The starting design is a 72-residue minibinder that lays a strand and a helix against its target, a DUF6932 family protein from Nocardioides.

Target sequence: MEWNVVLPALTADGLLPPAGAPYLTDMDELRQIFVDGAPAFRDERARVFTALELHLGLARERVGAGIHAWIDGGFITHKTWAAPHDADVALVISPTAHFVVDEVLPLLTLKDVSAVEPKLATARLQPMGGLVDAFLVPDQPAARATWHDTWSSVKDATGVIVQGQRKGYVEVIL

Starting design: RKLRKVRLDFTYTPKKGEEIAVDLDVYVPKDDDDDDDDDDDEERERNARKIHLLAKNMFGKPADKLVVKIFF

Co-folded model of the target and the binder:
């Protein structure tokens, strides 16, 4: 007998309840809950989900199959005051992981990108046309604890952390 | 395709908390022209810039020390 783990009901605030680890899920469940089941912005959420699905498929090919992707951000809520602009992704990699740098960099959020000729500079580039915000995370206790604490925090509409509130987030296996 | 395997040692020392040390083997492009030392230096500089972008991605904008060692 195989036990299927289903995401818990969202709180009255549209958040996953807090937990000690990300909730294991799959892409079908994410679509059902955070696109089809969202109370608002379903077209915008469908666009983010399509980009997320493609991004994770490329990450599977280029970073590694079987790695865990942690997923958070406004997409992993039922907030109704604004459409999510992107999905946040942390690709949790083993210390023994290996990949081709040139193939993986386009899948990651890059900061302070510049060129001399032509002269170009930008503070931030996000993959998937800006629809995914993506990071590599070393699979180490200290790194996992920092990311878990960050993604268990709740932010208000102005981006300020709300004291005393925690939430959950999800993971999929690639 | 021509690739070079490089070892990366990242050491991140946050203001509070434990040091995070990450050792990775990754692959970077290698030019086919093995006899041009000037091209090797330019290649290494290009690859080092890419690796620093990777390090910024992994550790964010550091308020603390991030040491990047690259072994070509």
């Amino acid at each position: 007998m195989e036990w299927n783990v289903v995401l818990p009901a969202l709180t009255a605030d549209g958040l996953l309840p807090p937990a000690g680890a990300p909730y294991l899920t799959d892409m079908d469940e994410l679509r059902q809950i955070f696109v089809d089941g969202a109370p608002a912005f379903r077209d915008e959420r469908a666009r983010v989900f399509t980009a997320l699905e493609l991004h994770l498929g490329l990450a599977r090919e280029r970073v590694g199959a079987g790695i865990h992707a942690w997923i958070d951000g406004g997409f992993i809520t039922h907030k109704t005051w604004a459409a999510p602009h992107d999905a946040d992704v942390a690709l949790v990699i083993s210390p023994t992981a290996h990949f081709v740098v040139d193939e993986v960099l386009p899948l990651l959020t890059l900061k302070d990108v510049s060129a001399v000729e032509p002269k170009l500079a930008t503070a931030r580039l996000q993959p998937m046309g800006g629809l995914v915000d993506a990071f590599l995370v070393p699979d180490q206790p200290a790194a996992r604890a920092t990311w878990h604490d960050t993604w268990s925090s709740v932010k208000d509409a102005t981006g300020v952390i709300v004291q005393g509130q925690r939430k959950g987030y999800v993971e999929v296996i690639l | 395709r021509k690739l070079r395997k490089v070892r990366l040692d990242f050491t991140y020392t946050p203001k509070k908390g434990e040091e995070i040390a990450v050792d990775l083997d990754v692959y970077v492009p290698k030019d086919d022209d093995d006899d041009d030392d000037d091209d090797d230096d330019e290649e290494r500089e290009r690859n080092a810039r890419k690796i620093h972008l990777l390090a910024k991605n992994m550790f964010g904008k550091p308020a603390d020390k991030l040491v990047v060692k690259i072994f070509f």

The structures and binding effects described here, however plausible, are computed rather than measured. Residues numbered up to 72 are the binder's, and all those above 90 are the target's.

The binder's second strand runs along a target loop. Y27 pairs backbone to backbone with F99 and V101, while L24, V26 and V28 cover I93, P95, F99 and V101. From the binder's helix, K50 forms a salt bridge with D102, L54 rests on F99 and L105, and M58 lies against L136 and P138. Nearby, N57 hydrogen-bonds to the backbone of T109, A134 and L136. Each trial edits the current lead, initially this design, and is judged against it.

Problem: What does L3→M/K50→N/N57→V do? L3, on the first strand, touches V100, K50 pairs with D102, and N57 adds packing on L108 and F135 to its hydrogen bonds.

Solution: It is strongly disfavored by the calculation. M3 still touches V100, and N50 hydrogen-bonds to D102 in place of the salt bridge. V57 keeps the packing but loses the hydrogen bonds. That probably matters, since valine has no polar group to offer the target's backbone.

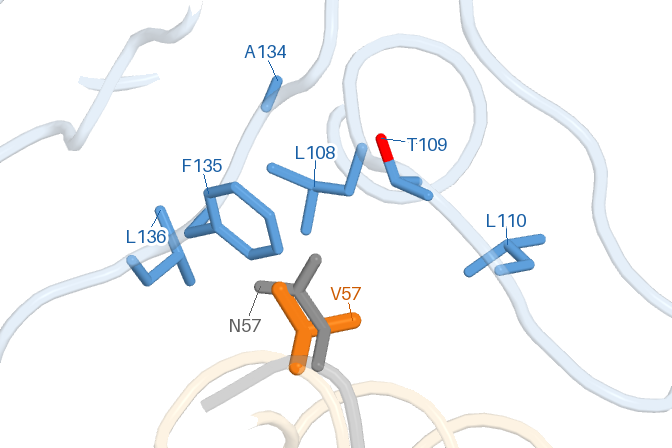
N57→V near target T109, A134 and L136, with the old side chain gray, the new one orange and target residues blue. These views use one predicted model apiece and draw its polar contacts as dashes; some don't hold up in repeat predictions, and the text doesn't count them.

Problem: How does D23→H/N57→L fare? D23, on the second strand, only grazes P95, while N57 binds the target's backbone.

Solution: Binding is predicted to weaken greatly. H23 remains peripheral, and L57 lies against L108 and L110 without hydrogen bonds. Leucine is close to asparagine in size, so the missing amide is the likely cause.

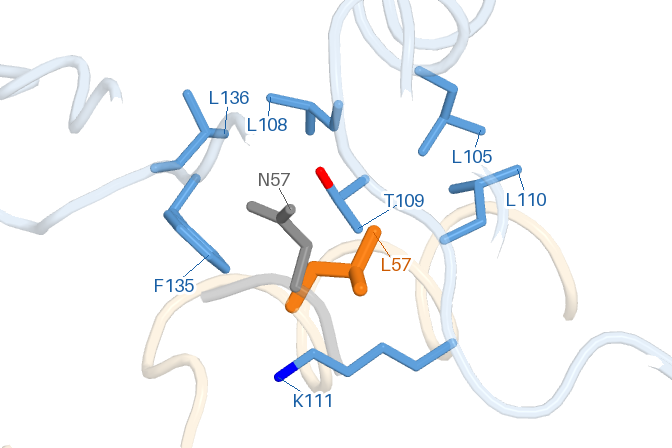
N57→L beside target L108, T109, L110 and F135.

Problem: What follows from V22→A/V26→S/K50→R? The strand valines cover P138 (V22) and F99 and V101 (V26), and K50 contacts D102 and L105.

Solution: The variant badly underperforms in silico, and no reliable placement on the target emerges. Arginine preserves the charge, so suspicion falls on shrinking two valines that suit both a strand and a hydrophobic surface.

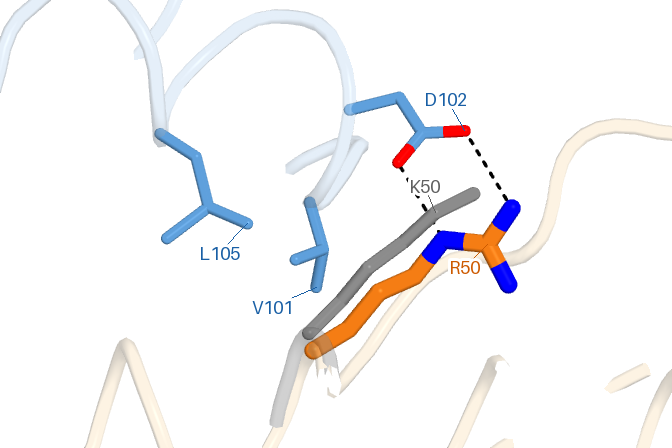
K50→R near target V101, D102 and L105.

Problem: What about A21→E/K50→L? The backbone of strand residue A21 hydrogen-bonds to Q140, and K50 supplies the salt bridge to D102.

Solution: The pair is predicted to improve binding and becomes the current lead. E21 keeps the backbone bond. L50 settles on L105, joined by L53, while R1 forms salt bridges with D102 and E103. The helix may gain a better hydrophobic fit as R1 takes over the charge pairing, though neither edit is tested alone.

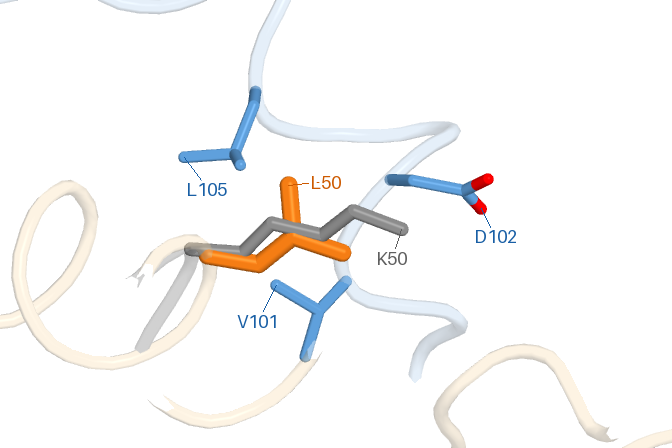
K50→L near target V101, D102 and L105.

Problem: What happens with E21→Y/L24→E/K56→E? E21 bonds to Q140, L24 rests on I93, and helix residue K56 brushes K111 and D112.

Solution: The calculation disfavors this heavily. The binder shifts, and none of the new residues holds a lasting contact. A carboxylate at position 24 plausibly suits the hydrophobic surface poorly, but the other edits may contribute.

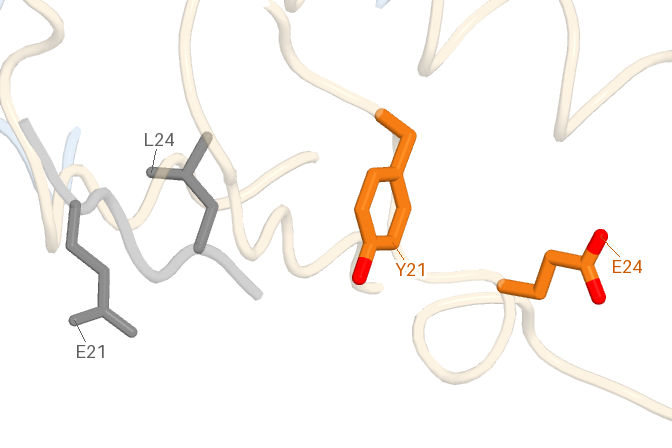
L24→E and E21→Y, with the old binder laid onto the new pose and no target residue near enough to draw.

Problem: How does M58→L/G60→E compare? M58 lies on L136 and P138, and G60, in the loop after the helix, skims K111.

Solution: It is predicted to impair binding. L58 keeps both partners, E60 meets F135 and forms a salt bridge with K111, and K61 reaches W147. These contacts do not explain the loss. Perhaps the turn needs glycine's flexibility.

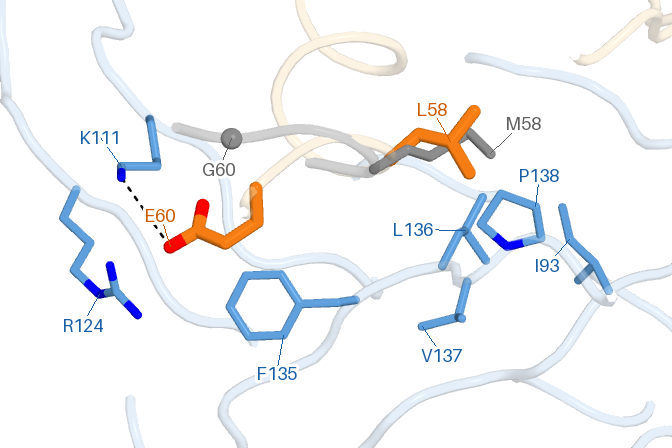
M58→L and G60→E among target K111, F135, L136 and P138.

Problem: What is the effect of R1→K/D25→T/P29→K? R1 pairs with D102 and E103. On the second strand, D25 touches and hydrogen-bonds to H98, and P29 sits against D102.

Solution: This set underperforms in silico. K1 holds neither salt bridge, T25 touches H98 without the hydrogen bond, and L53 leaves L105, although K29 still meets D102. Arginine's broad guanidinium group may span the acidic pair better than lysine can.

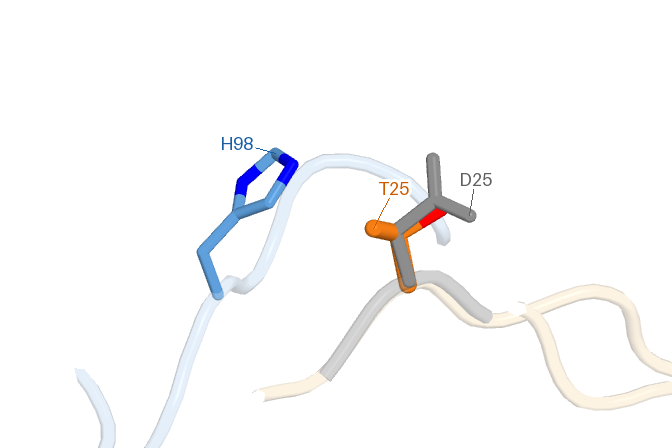
D25→T beside target H98.

Problem: Where does D25→E/L54→A lead? D25 bonds to H98, and L54 reaches from the helix to F99.

Solution: A large weakening of binding is predicted. E25 stays against H98 without the hydrogen bond, and A54 scarcely reaches V101 and L105. Alanine probably leaves a hollow where leucine covered F99.

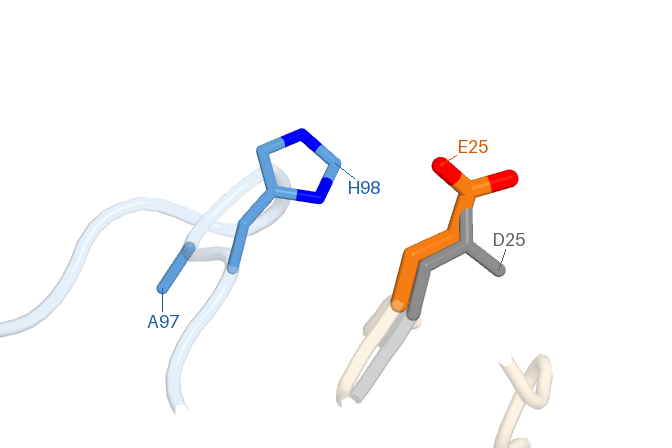
D25→E beside target A97 and H98.

Problem: What comes of V22→L/V26→A? V22 contacts P138, and V26 covers F99 and V101.

Solution: The pair is sharply disfavored by the calculation, which finds no dependable binding pose. As in trial 3, position 26 shrinks, suggesting that its bulk matters. Position 22 changes both times too, so the two cannot be separated.

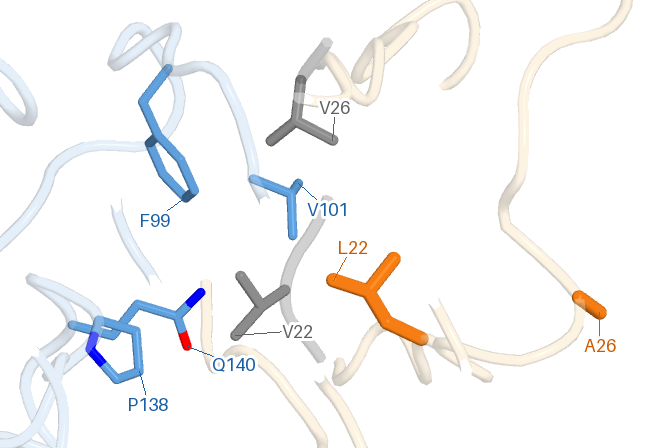
V22→L and V26→A laid onto the earlier design's pose, near target F99, V101, P138 and Q140.

Problem: How does Y27→I/N57→F perform? Y27 pairs with the backbone of F99 and V101 and leans on V100, while N57 bonds to T109, A134 and L136.

Solution: It underperforms by a wide margin in silico, with no trustworthy pose. Isoleucine can still make backbone bonds in a strand, so the likelier cause is a bulky ring replacing the amide at 57.

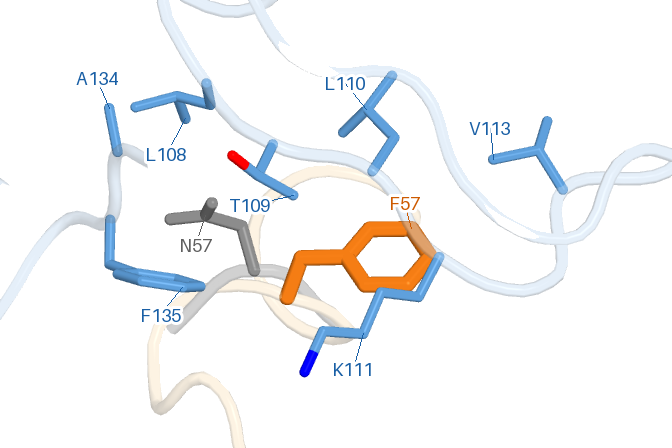
N57→F near target L108, T109, A134 and F135.

Problem: What does I20→V/L54→Y bring? Strand residue I20 contacts A142 and A143 on a target helix, and L54 touches F99.

Solution: It is predicted to impair binding severely. V20 keeps only A142, and Y54 meets F99 and L136. The strand loses its hydrogen bonds to Q140 and H98, and L24 moves from I93 to P95. Tyrosine may be too large here, nudging the strand aside.

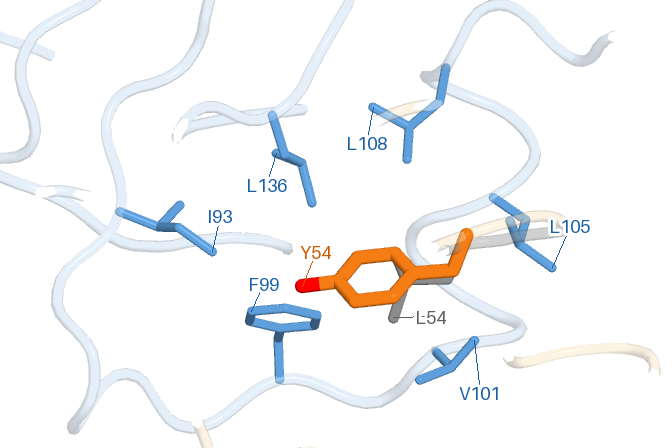
L54→Y among target F99, V101, L105 and L136.

Problem: And E18→I/Y27→W? Loop residue E18 lightly touches A142, and Y27 lies on V100 while pairing with the target's backbone.

Solution: The calculation disfavors it. I18 only grazes A142 and T146. W27 keeps the pairing and spreads over H98, F99 and V100, but D25 loses H98 and L24 trades I93 for P95. The larger ring may crowd D25 away.

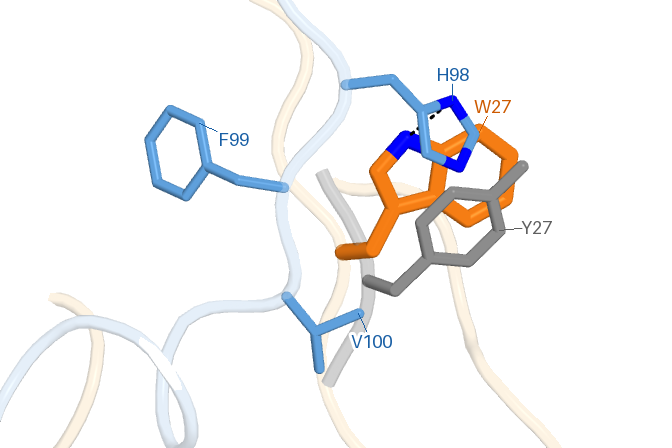
Y27→W beside target H98, F99 and V100.

Problem: What results from Y27→L/D36→P? Y27 contacts F99, V100 and V101, whereas loop residue D36 has no regular target partner.

Solution: Predicted binding is essentially unchanged, and the current lead stays. L27 reproduces the backbone pairing and the V100 contact, and P36 remains off the interface. Position 27 apparently needs no aromatic ring.

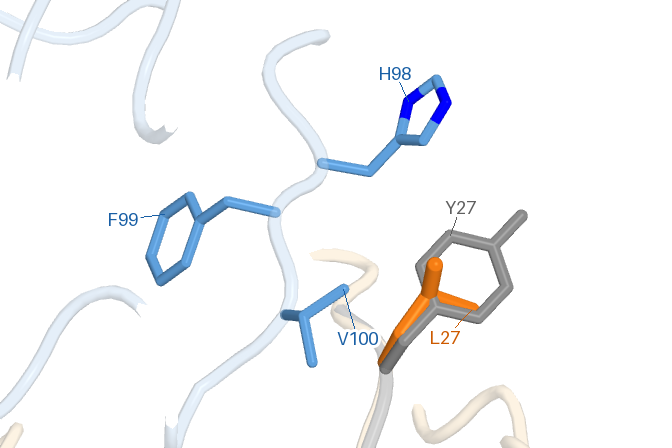
Y27→L beside target H98, F99 and V100.

Problem: How does Y27→M/N57→P turn out? Both original residues hydrogen-bond to the target's backbone, Y27 from the strand and N57 from the helix.

Solution: Binding is predicted to be much weaker. M27 preserves the pairing and touches H98, F99 and V100. P57 still meets L108 and F135 but makes no hydrogen bonds. Proline may also distort the helix, making it the more probable cause.

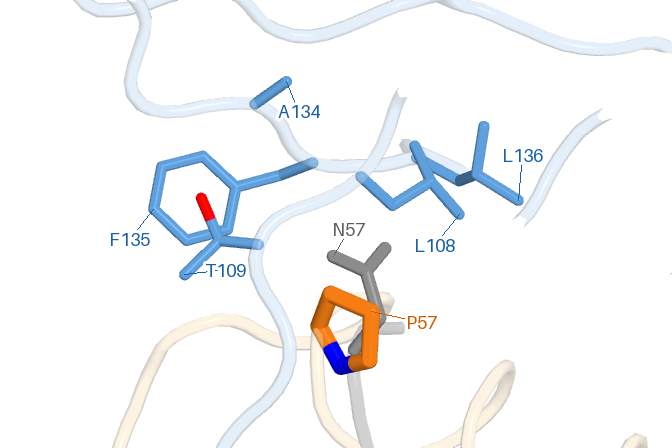
N57→P near target L108, T109, A134, F135 and L136.

Problem: What about V22→Q/L53→M/L54→I? These hydrophobic residues rest on P138, L105 and F99, respectively.

Solution: The variant underperforms the current lead in silico. Q22 adds a hydrogen bond to Q140, M53 adds L110, and I54 adds V101, L105 and L136. The broader contact leaves the result unexplained, though isoleucine's branching suits a helix less well than leucine's.

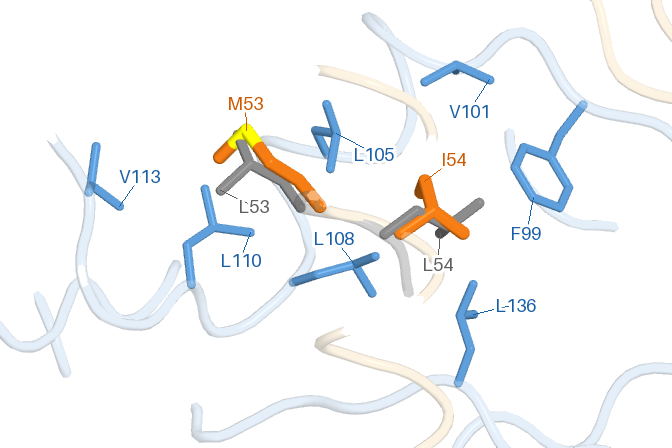
L54→I and L53→M near target F99, V101, L105, L110 and L136.

Problem: What happens with K5→L/K61→P/P62→I? K5 is on the first strand, K61 and P62 are in the loop after the helix, and none keeps steady contact with the target.

Solution: The set is predicted to strengthen binding and becomes the current lead. L5 stays off the interface, but P61 lies against F135 and W147, and I62 against A143, T146 and W147. L24 now covers P95 and F99, while I20 and V22 lose their contacts. The new hydrophobic patch probably outweighs that loss, although no single edit can be credited.

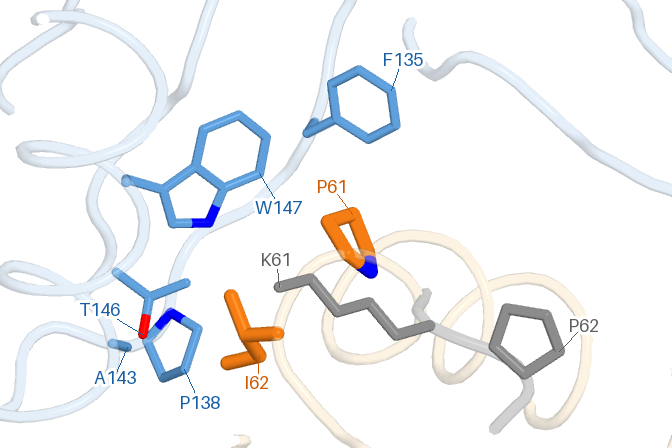
P62→I and K61→P near target F135, A143, T146 and W147, with the old binder laid onto the new pose.

Problem: How does L24→M/Y27→K compare? L24 covers P95 and F99, and Y27 now spans H98, F99 and V100 alongside its backbone pairing.

Solution: It performs about equally in silico and is not carried forward. M24 keeps both partners, and K27 retains the pairing and V100, though D25 loses its hydrogen bond to H98. Methionine and lysine's hydrocarbon stem seem adequate substitutes.

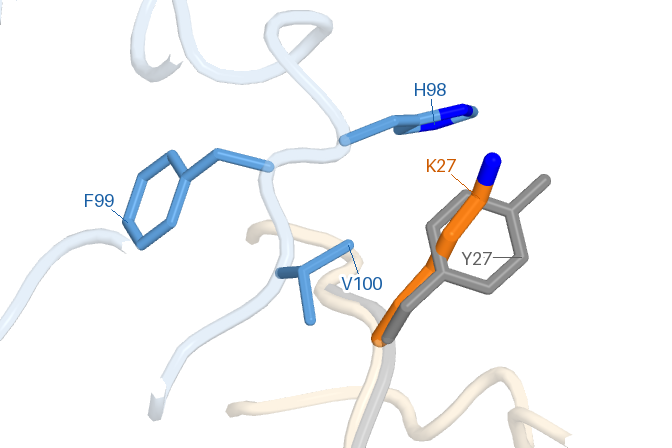
Y27→K beside target H98, F99 and V100.

Problem: What does L24→M/D25→E/Y27→K do? L24 sits on P95 and F99, D25 bonds to H98, and Y27 pairs with F99 and V101.

Solution: The calculation shows no clear preference, so the current lead stands. M24 and K27 behave as before. E25 pairs with the backbone of P95 and H98 and also hydrogen-bonds to H98, which L5 now touches. Comparison with trial 17 shows D25→E to be roughly neutral here, pointing to L54→A as the trouble in trial 8.

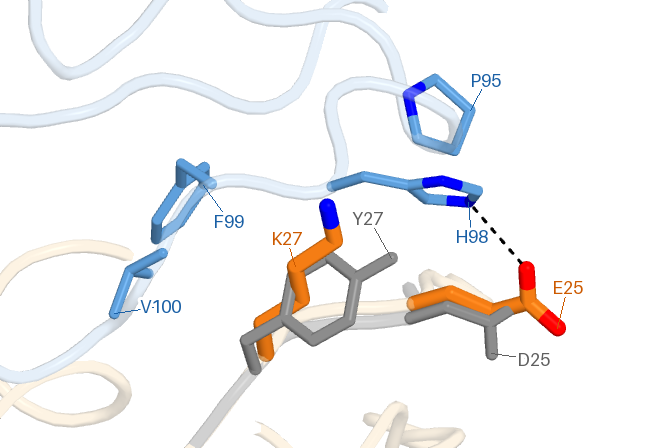
Y27→K and D25→E near target P95, H98, F99 and V100.

The best design overall comes from trial 16 and carries K5→L/A21→E/K50→L/K61→P/P62→I. It outperforms the starting design in silico, with a confidently modelled interface.

Final design: RKLRLVRLDFTYTPKKGEEIEVDLDVYVPKDDDDDDDDDDDEERERNARLIHLLAKNMFGPIADKLVVKIFF

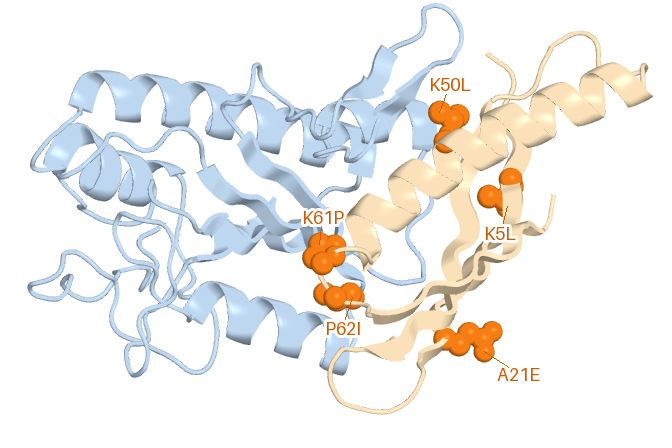
The final complex, with the target pale blue, the binder pale orange and side chains that differ from the start as orange spheres.

For this target, the predictions favor a strand paired with F99 and V101, backed by hydrophobic side chains: leucine or methionine at 24 and valine at 26. Position 27 seems to work mainly through its backbone, accepting tyrosine, leucine or lysine, while 25 takes either acidic residue.

On the helix, they favor leucines at 50, 53 and 54 over L105 and F99, and methionine at 58 against L136 and P138. Asparagine at 57 appears central, since every variant that replaces its amide with a nonpolar side chain fares far worse. At the edges, they favor arginine at 1 for D102 and E103, and proline and isoleucine at 61 and 62 around W147.

Because the edits come in groups, the cautions are inferences: avoid removing the amide at 57, shrinking 26, placing an acid at 24, or making 54 much smaller or larger. Extra contacts alone do not ensure better predicted binding.